Fitting a minibinder to an Lcl C-terminal domain-containing protein

How do you cover a surface where oily side chains sit right beside charged ones? Burying a leucine is usually favorable, but burying the lysine or glutamate next to it strips away water, and something has to pay for that. This is the problem posed by our target, the Lcl C-terminal domain-containing protein from Labilithrix luteola, whose site combines a short helix, an acidic loop and a leucine-rich stretch.

Here is the target: MMRRTISARLVLLGLVVTLPTLADADADQYVAFNRQDVHITDFHTHLVWDRRVGPVVTFAEATALCAPNARVPTVKELLTLVDETPHPEYDETTGGLVTKMIDRDAFPATPVDAEYWTSSPSSPNYLFTVDFSTGSTATARYNGASLDKRRLRCVRFQK

And here is the starting minibinder, 63 residues long: EDGFKRIKIADGTYLSLVSVRKVKDKNGNEYYRYRFAFEKTEDGVTSYRLIIVYILIRRRRRR

Every structure and every effect on binding here is a computed prediction, and none is measured. Each variant is made from the best design so far, the incumbent, and compared with it. The residues being replaced always belong to the binder.

We begin with Phe4 to Asn, and predicted binding is reduced. From a binder loop, the phenylalanine lies against the target's Thr45, Lys76, Glu77 and Thr80. With asparagine, the binder cannot be placed reliably. A small polar amide is probably a poor substitute for a broad ring covering the carbon-rich parts of those side chains.

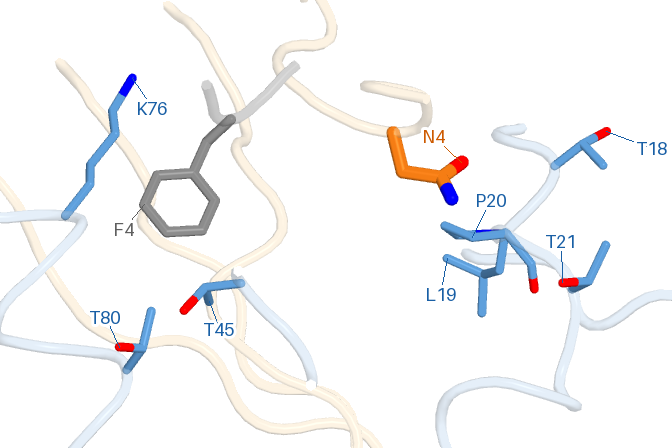
Phe4 to Asn, laid onto the earlier pose, with the old side chain gray, the new one orange and target residues including Thr45, Lys76 and Thr80 blue. Dashes in these pictures mark polar contacts in a single prediction; the discussion ignores those that don't recur across predictions.

Ile9 to Val, in the first strand, leaves predicted binding about unchanged. Isoleucine touches the target's Leu15, and valine offers similar chemistry with one carbon fewer. The variant's pose is uncertain, however, so we cannot say that the contact survives. We keep isoleucine.

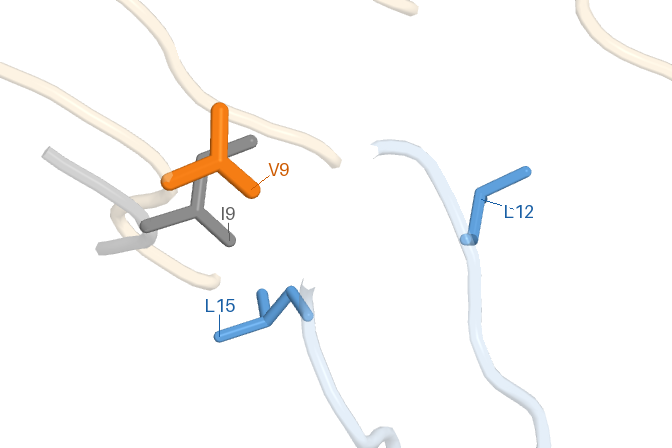
Ile9 to Val, beside target Leu12 and Leu15.

Arg35 to Met, in the third strand, ranks better. Arginine rests against the target's Val82, hydrogen bonds to its backbone and forms a salt bridge with target Glu84. Methionine keeps only the packing, and the binder's Arg33 also loses its salt bridge to target Asp83. Why would giving up polar contacts help? Plausibly they never repaid the cost of partly burying a charge beside a valine. The Met35 design becomes the incumbent.

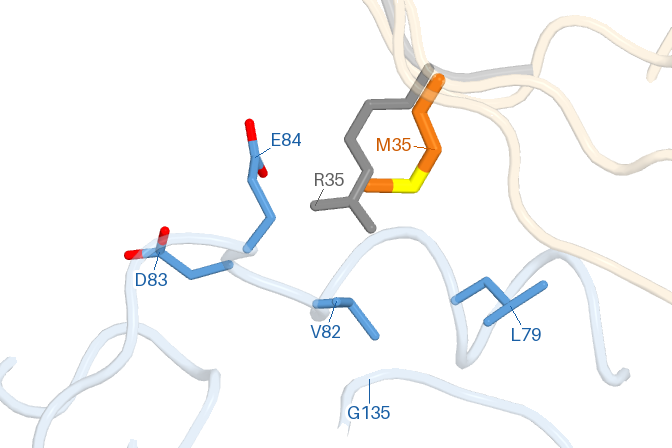
Arg35 to Met, with target Leu79, Val82, Asp83 and Glu84.

Glu39 to Met, farther along that strand, is expected to hurt. Glutamate only grazes the target's Lys76, and methionine finds no lasting partner, although the binder's Val18 gains contact with target Thr80. Even a loose attraction between opposite charges may be worth something. Glutamate stays.

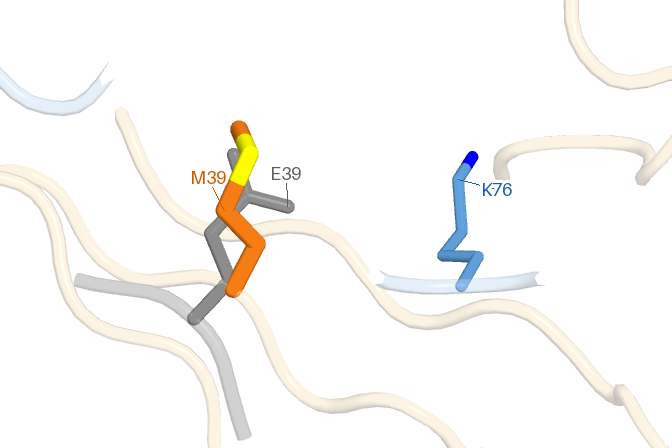
Glu39 to Met, near target Lys76.

Now we pair Lys26 to Ala, in a loop, with Phe38 to Leu, in the third strand, and predicted binding is improved. Neither position holds a steady contact with the target before or after, so the contacts do not explain the gain, and we cannot credit either replacement alone. Both are carried forward.

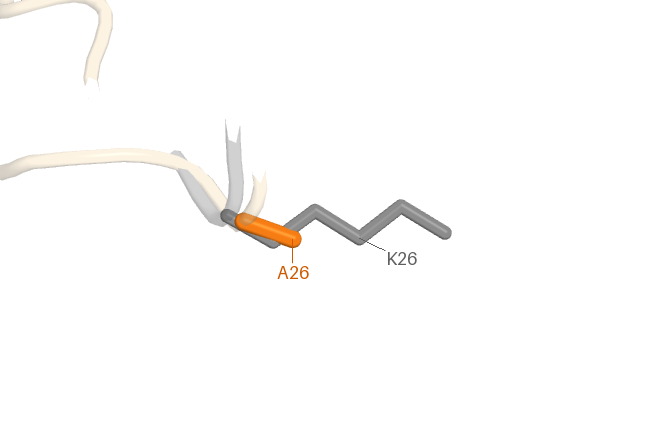
Lys26 to Ala, with no target residue close enough to draw.

Taking Met35 back to Arg ranks far worse. Salt bridges return, from Arg35 to target Glu84 and from binder Arg33 to target Asp83. But the packing against target Val82 goes, as does a backbone hydrogen bond between binder Val20 and target His44. Extra salt bridges need not make a better interface, and we keep methionine.

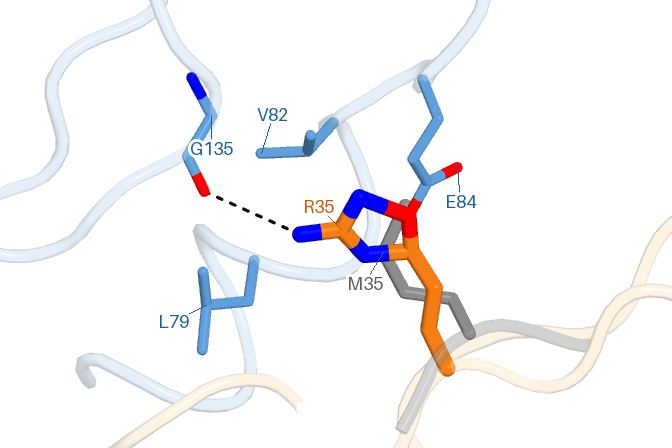
Met35 to Arg, with target Leu79, Val82 and Glu84.

With Arg21 to Leu, in the second strand, predicted binding is reduced. Arginine hydrogen bonds to the target's Gln29 and pairs with its Asp83. Leucine instead leans on target Gln29 and His44, while the pose shifts and binder Arg33 gains a hydrogen bond to the backbone of target Val82. The new contacts apparently fall short of the old, so arginine remains.

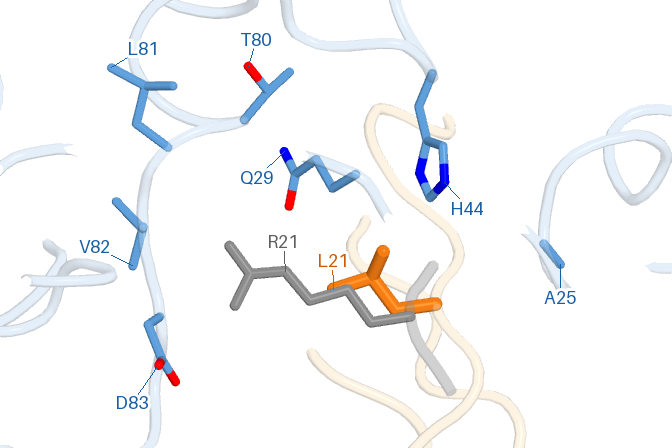
Arg21 to Leu, among target residues including Gln29, His44 and Asp83.

Arg33 to Lys, in the third strand, ranks far worse and is set aside. Arginine lies along the target's Glu84 and forms a salt bridge with it, whereas the lysine variant has no dependable pose. Both side chains are positive, which suggests that arginine's reach and flat, hydrogen-bonding guanidinium group matter beyond the charge.

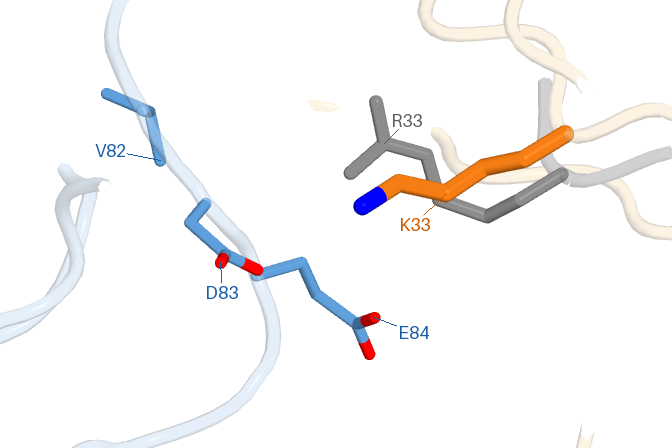
Arg33 to Lys, with target Val82, Asp83 and Glu84.

Next comes Ala37 to Val, on the same strand, and predicted binding is greatly improved. Alanine has no steady partner, while valine reaches Lys76 and Leu79 on the target's helix. The pose shifts, bringing binder Asp2 against target Glu77 and binder Leu15 against target Leu12, though it also puts binder Arg6 near the like charge of target Lys76. The added methyl groups probably fill a gap and reseat the binder. This is our new incumbent.

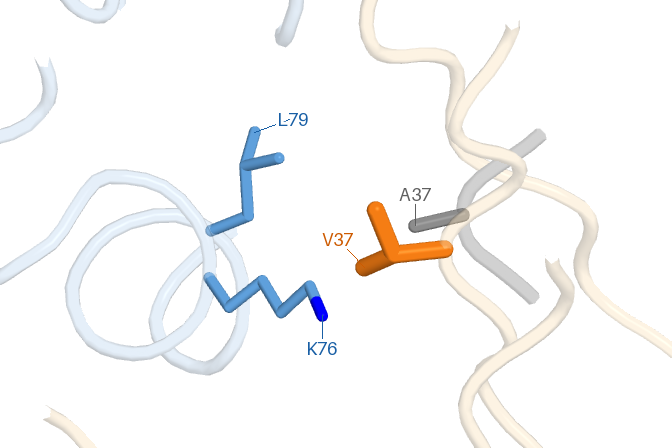
Ala37 to Val, with target Lys76 and Leu79.

Combining Arg21 to Leu with Met35 to Arg greatly reduces predicted binding. Position 21 keeps its contact with the target's His44 but loses Gln29. Position 35 trades packing on target Thr80 for hydrogen bonds to the backbone of Thr80 and Val82. Elsewhere, the binder's Arg33 loses its bond to target Val82, its Glu39 loses a salt bridge to target Lys76, and its Leu50 leaves target Leu79. The blame cannot be divided, and neither replacement is kept.

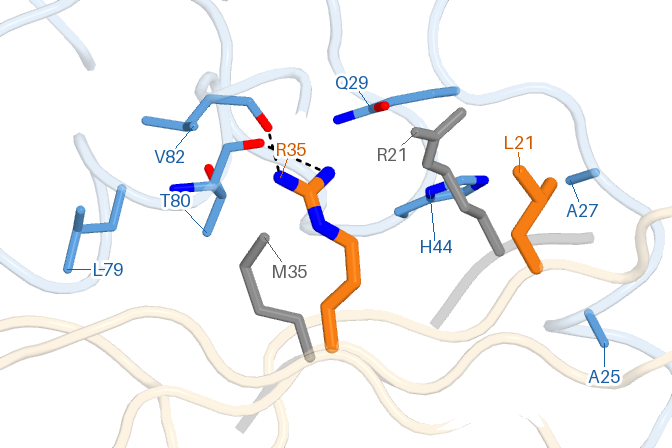
Met35 to Arg and Arg21 to Leu, with target residues including Gln29, His44, Thr80 and Val82.

Arg49 to Lys, in the fourth strand, ranks about the same. Neither side chain engages the target steadily, which may explain the tolerance, although binder Tyr34 loses a hydrogen bond to the backbone of target Pro20. The incumbent stands.

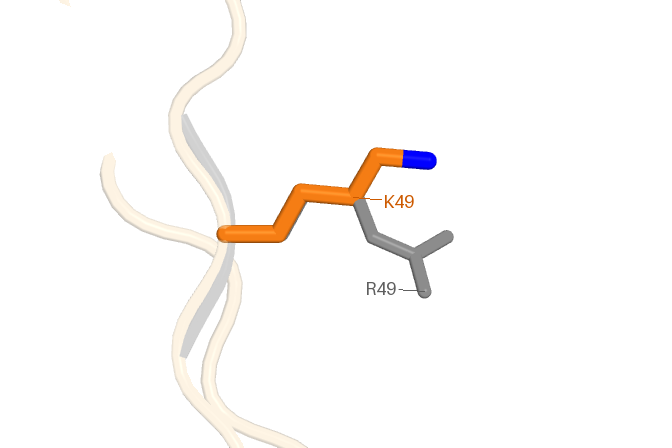
Arg49 to Lys, with no target residue near enough to show.

Arg33 to Met is expected to hurt badly. In the incumbent, arginine both pairs with the target's Glu84 and hydrogen bonds to the backbone of its Val82. Methionine holds on to nothing, and new packing between binder Tyr54 and target Glu84 does not make up for it. So the exchange that helps at position 35 hurts two residues away, probably because this side chain faces the acid directly. We retain arginine.

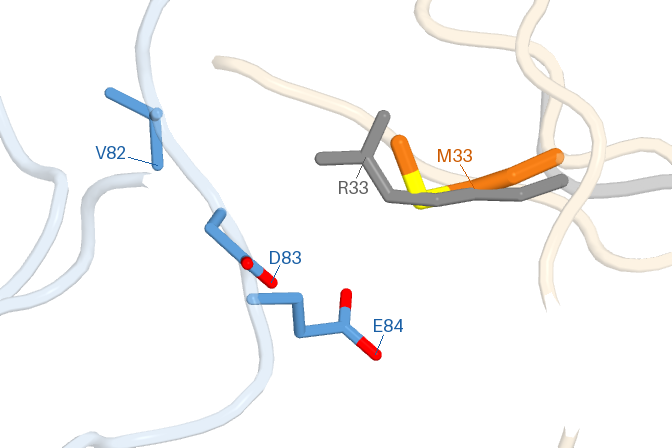
Arg33 to Met, beside target Val82, Asp83 and Glu84.

Ile9 to Tyr ranks far worse. Isoleucine now nestles against the target's Leu13 and Leu15, and tyrosine keeps neither contact. The binder's own Leu15 also leaves target Leu12, and its Ser16 lets go of target Lys76, although its Asp2 gains a salt bridge to that lysine. Since valine ranks level with isoleucine, the long aromatic side chain may simply fit poorly. Isoleucine stays.

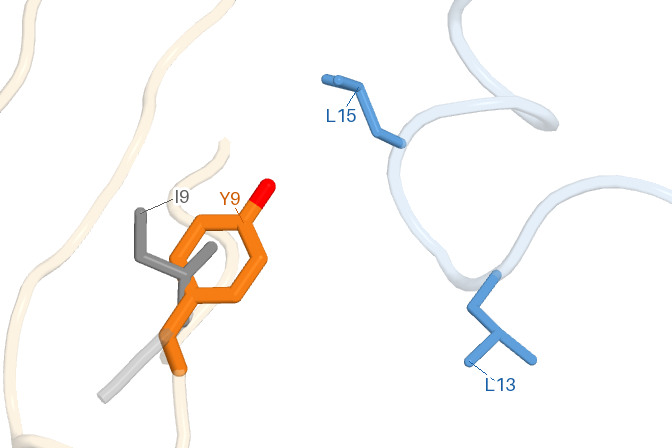
Ile9 to Tyr, with target Leu13 and Leu15.

When Arg33 to Glu comes with Glu39 to Asn, predicted binding is sharply reduced. The original residues form salt bridges with target Glu84 and Lys76, respectively, and the variant gives no trustworthy pose. We might infer repulsion at one site and lost attraction at the other, but we cannot separate them. Both replacements are dropped.

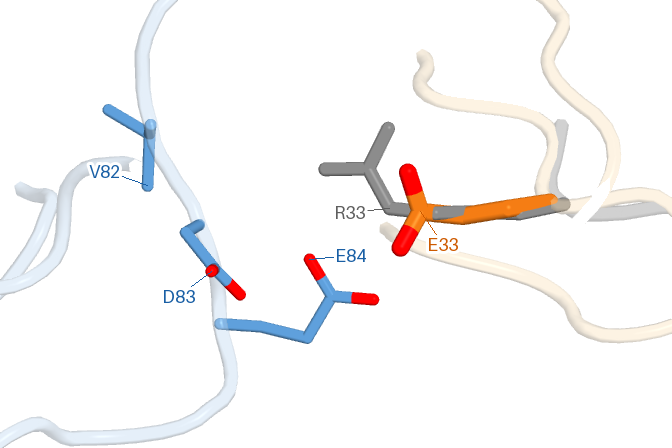
Arg33 to Glu, laid onto the earlier pose, with target Val82, Asp83 and Glu84.

Asp2 to His, in the opening loop, ranks worse. Aspartate hydrogen bonds to the target's Thr74 and sits against both it and Glu77. Histidine touches target Phe157 instead. That contact seems a poor trade for a hydrogen bond at the start of the helix, so aspartate remains.

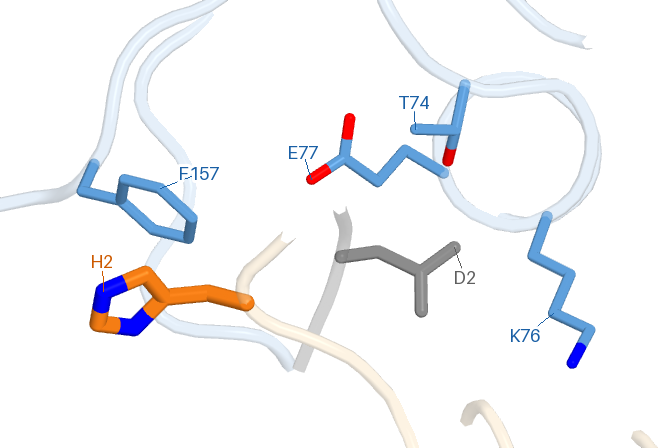
Asp2 to His, with target Thr74, Lys76, Glu77 and Phe157.

For Tyr48 to Lys, in the fourth strand, predicted binding is greatly reduced. The tyrosine covers the target's Val75, Lys76 and Phe128, and without it no reliable pose emerges. Lysine presumably gives up that broad contact while bringing a positive charge toward another. We keep the ring.

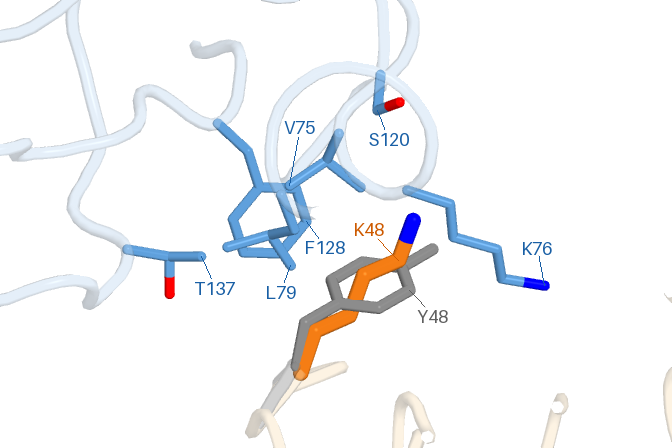
Tyr48 to Lys, laid onto the earlier pose, with target residues including Val75, Lys76 and Phe128.

Arg21 to Leu together with Val45 to Ile leaves predicted binding essentially unchanged. Leucine retains packing against the target's Gln29 and His44 without the hydrogen bond, and position 45, in the fourth strand, has no steady contact either way. Some packing on target Leu12, Leu15 and Pro20 is lost. Arg21 may matter less now that it no longer pairs with target Asp83, or Ile45 may compensate. The incumbent holds.

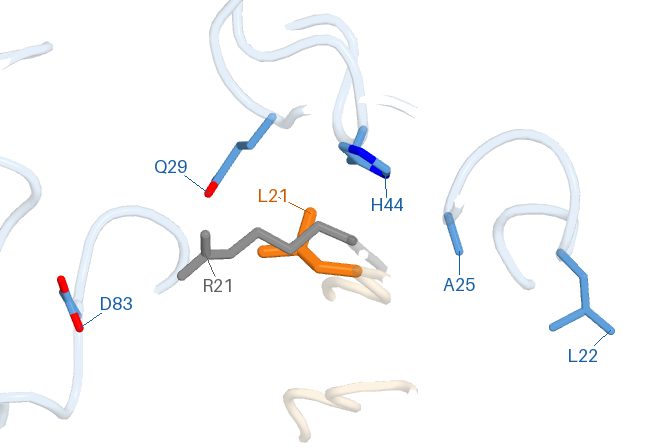
Arg21 to Leu, near target residues including Gln29, His44 and Asp83.

Glu1 to Gln with Met35 to Arg is expected to hurt. Either residue at the binder's tip only brushes the target's Thr74 and Phe157. Arg35 gives up methionine's packing on target Thr80 and bonds to the backbone of target Val82, while binder Arg33 loses that very bond, so the two arginines may compete. Packing on target Leu12 and Gln29 also slips. Neither replacement goes forward.

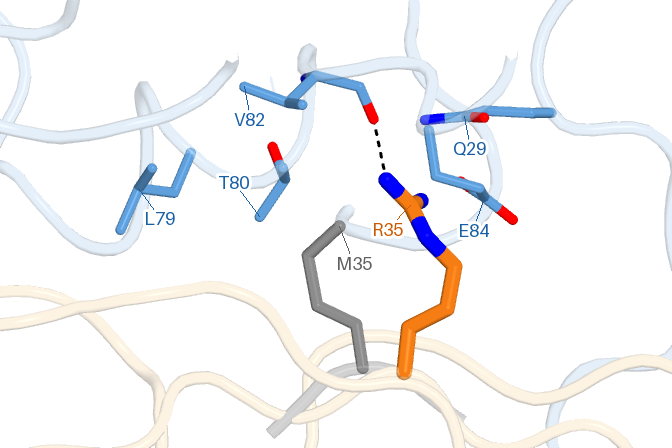
Met35 to Arg, with target residues including Thr80, Val82 and Glu84.

Phe4 to Tyr with Arg6 to Leu, both in the opening loop, ranks far worse. Leucine removes the like charge near the target's Lys76 but makes no lasting contact. The pose shifts, tyrosine keeps only Lys76 among phenylalanine's partners, and binder Asp2 loses target Thr74 and Glu77. The added hydroxyl may dislodge the loop, though the leucine could also be responsible. The incumbent is retained.

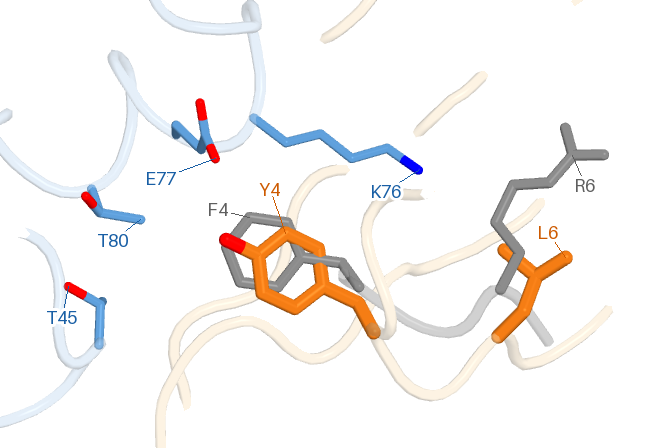
Phe4 to Tyr and Arg6 to Leu, with target Thr45, Lys76, Glu77 and Thr80.

The best design overall therefore carries Lys26 to Ala, Arg35 to Met, Ala37 to Val and Phe38 to Leu. It ranks far better than the start, and its interface is predicted with confidence.

Here is its sequence: EDGFKRIKIADGTYLSLVSVRKVKDANGNEYYRYMFVLEKTEDGVTSYRLIIVYILIRRRRRR

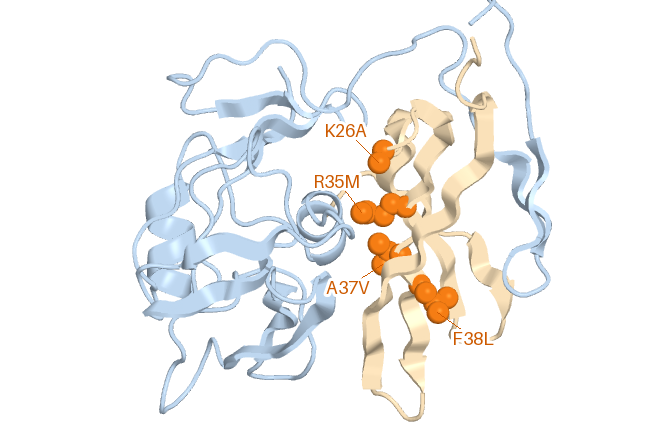
The whole final complex, with the target pale blue, the binder pale orange and side chains that differ from the start as orange spheres.

So what does this target want? Along its helix, the predictions favor nonpolar cover: valine at binder position 37 against target Lys76 and Leu79, and methionine at 35 against target Thr80, flanked by the binder's aromatic Phe4 and Tyr48. Against the target's leucine-rich stretch, they favor a compact branched side chain at position 9. The binder's Ala26 and Leu38 are supported only as a pair, with Leu38 touching target Leu13 in the final pose.

The predictions favor charge at particular binder positions: above all arginine at 33 for target Glu84, then glutamate at 39 for target Lys76 and aspartate at 2 for target Thr74. The case for arginine at 21 is weaker. What they disfavor is arginine at 35, tyrosine's bulk at 9, trading the rings at 4 and 48 for polar or charged side chains, and replacing Arg33, even with lysine.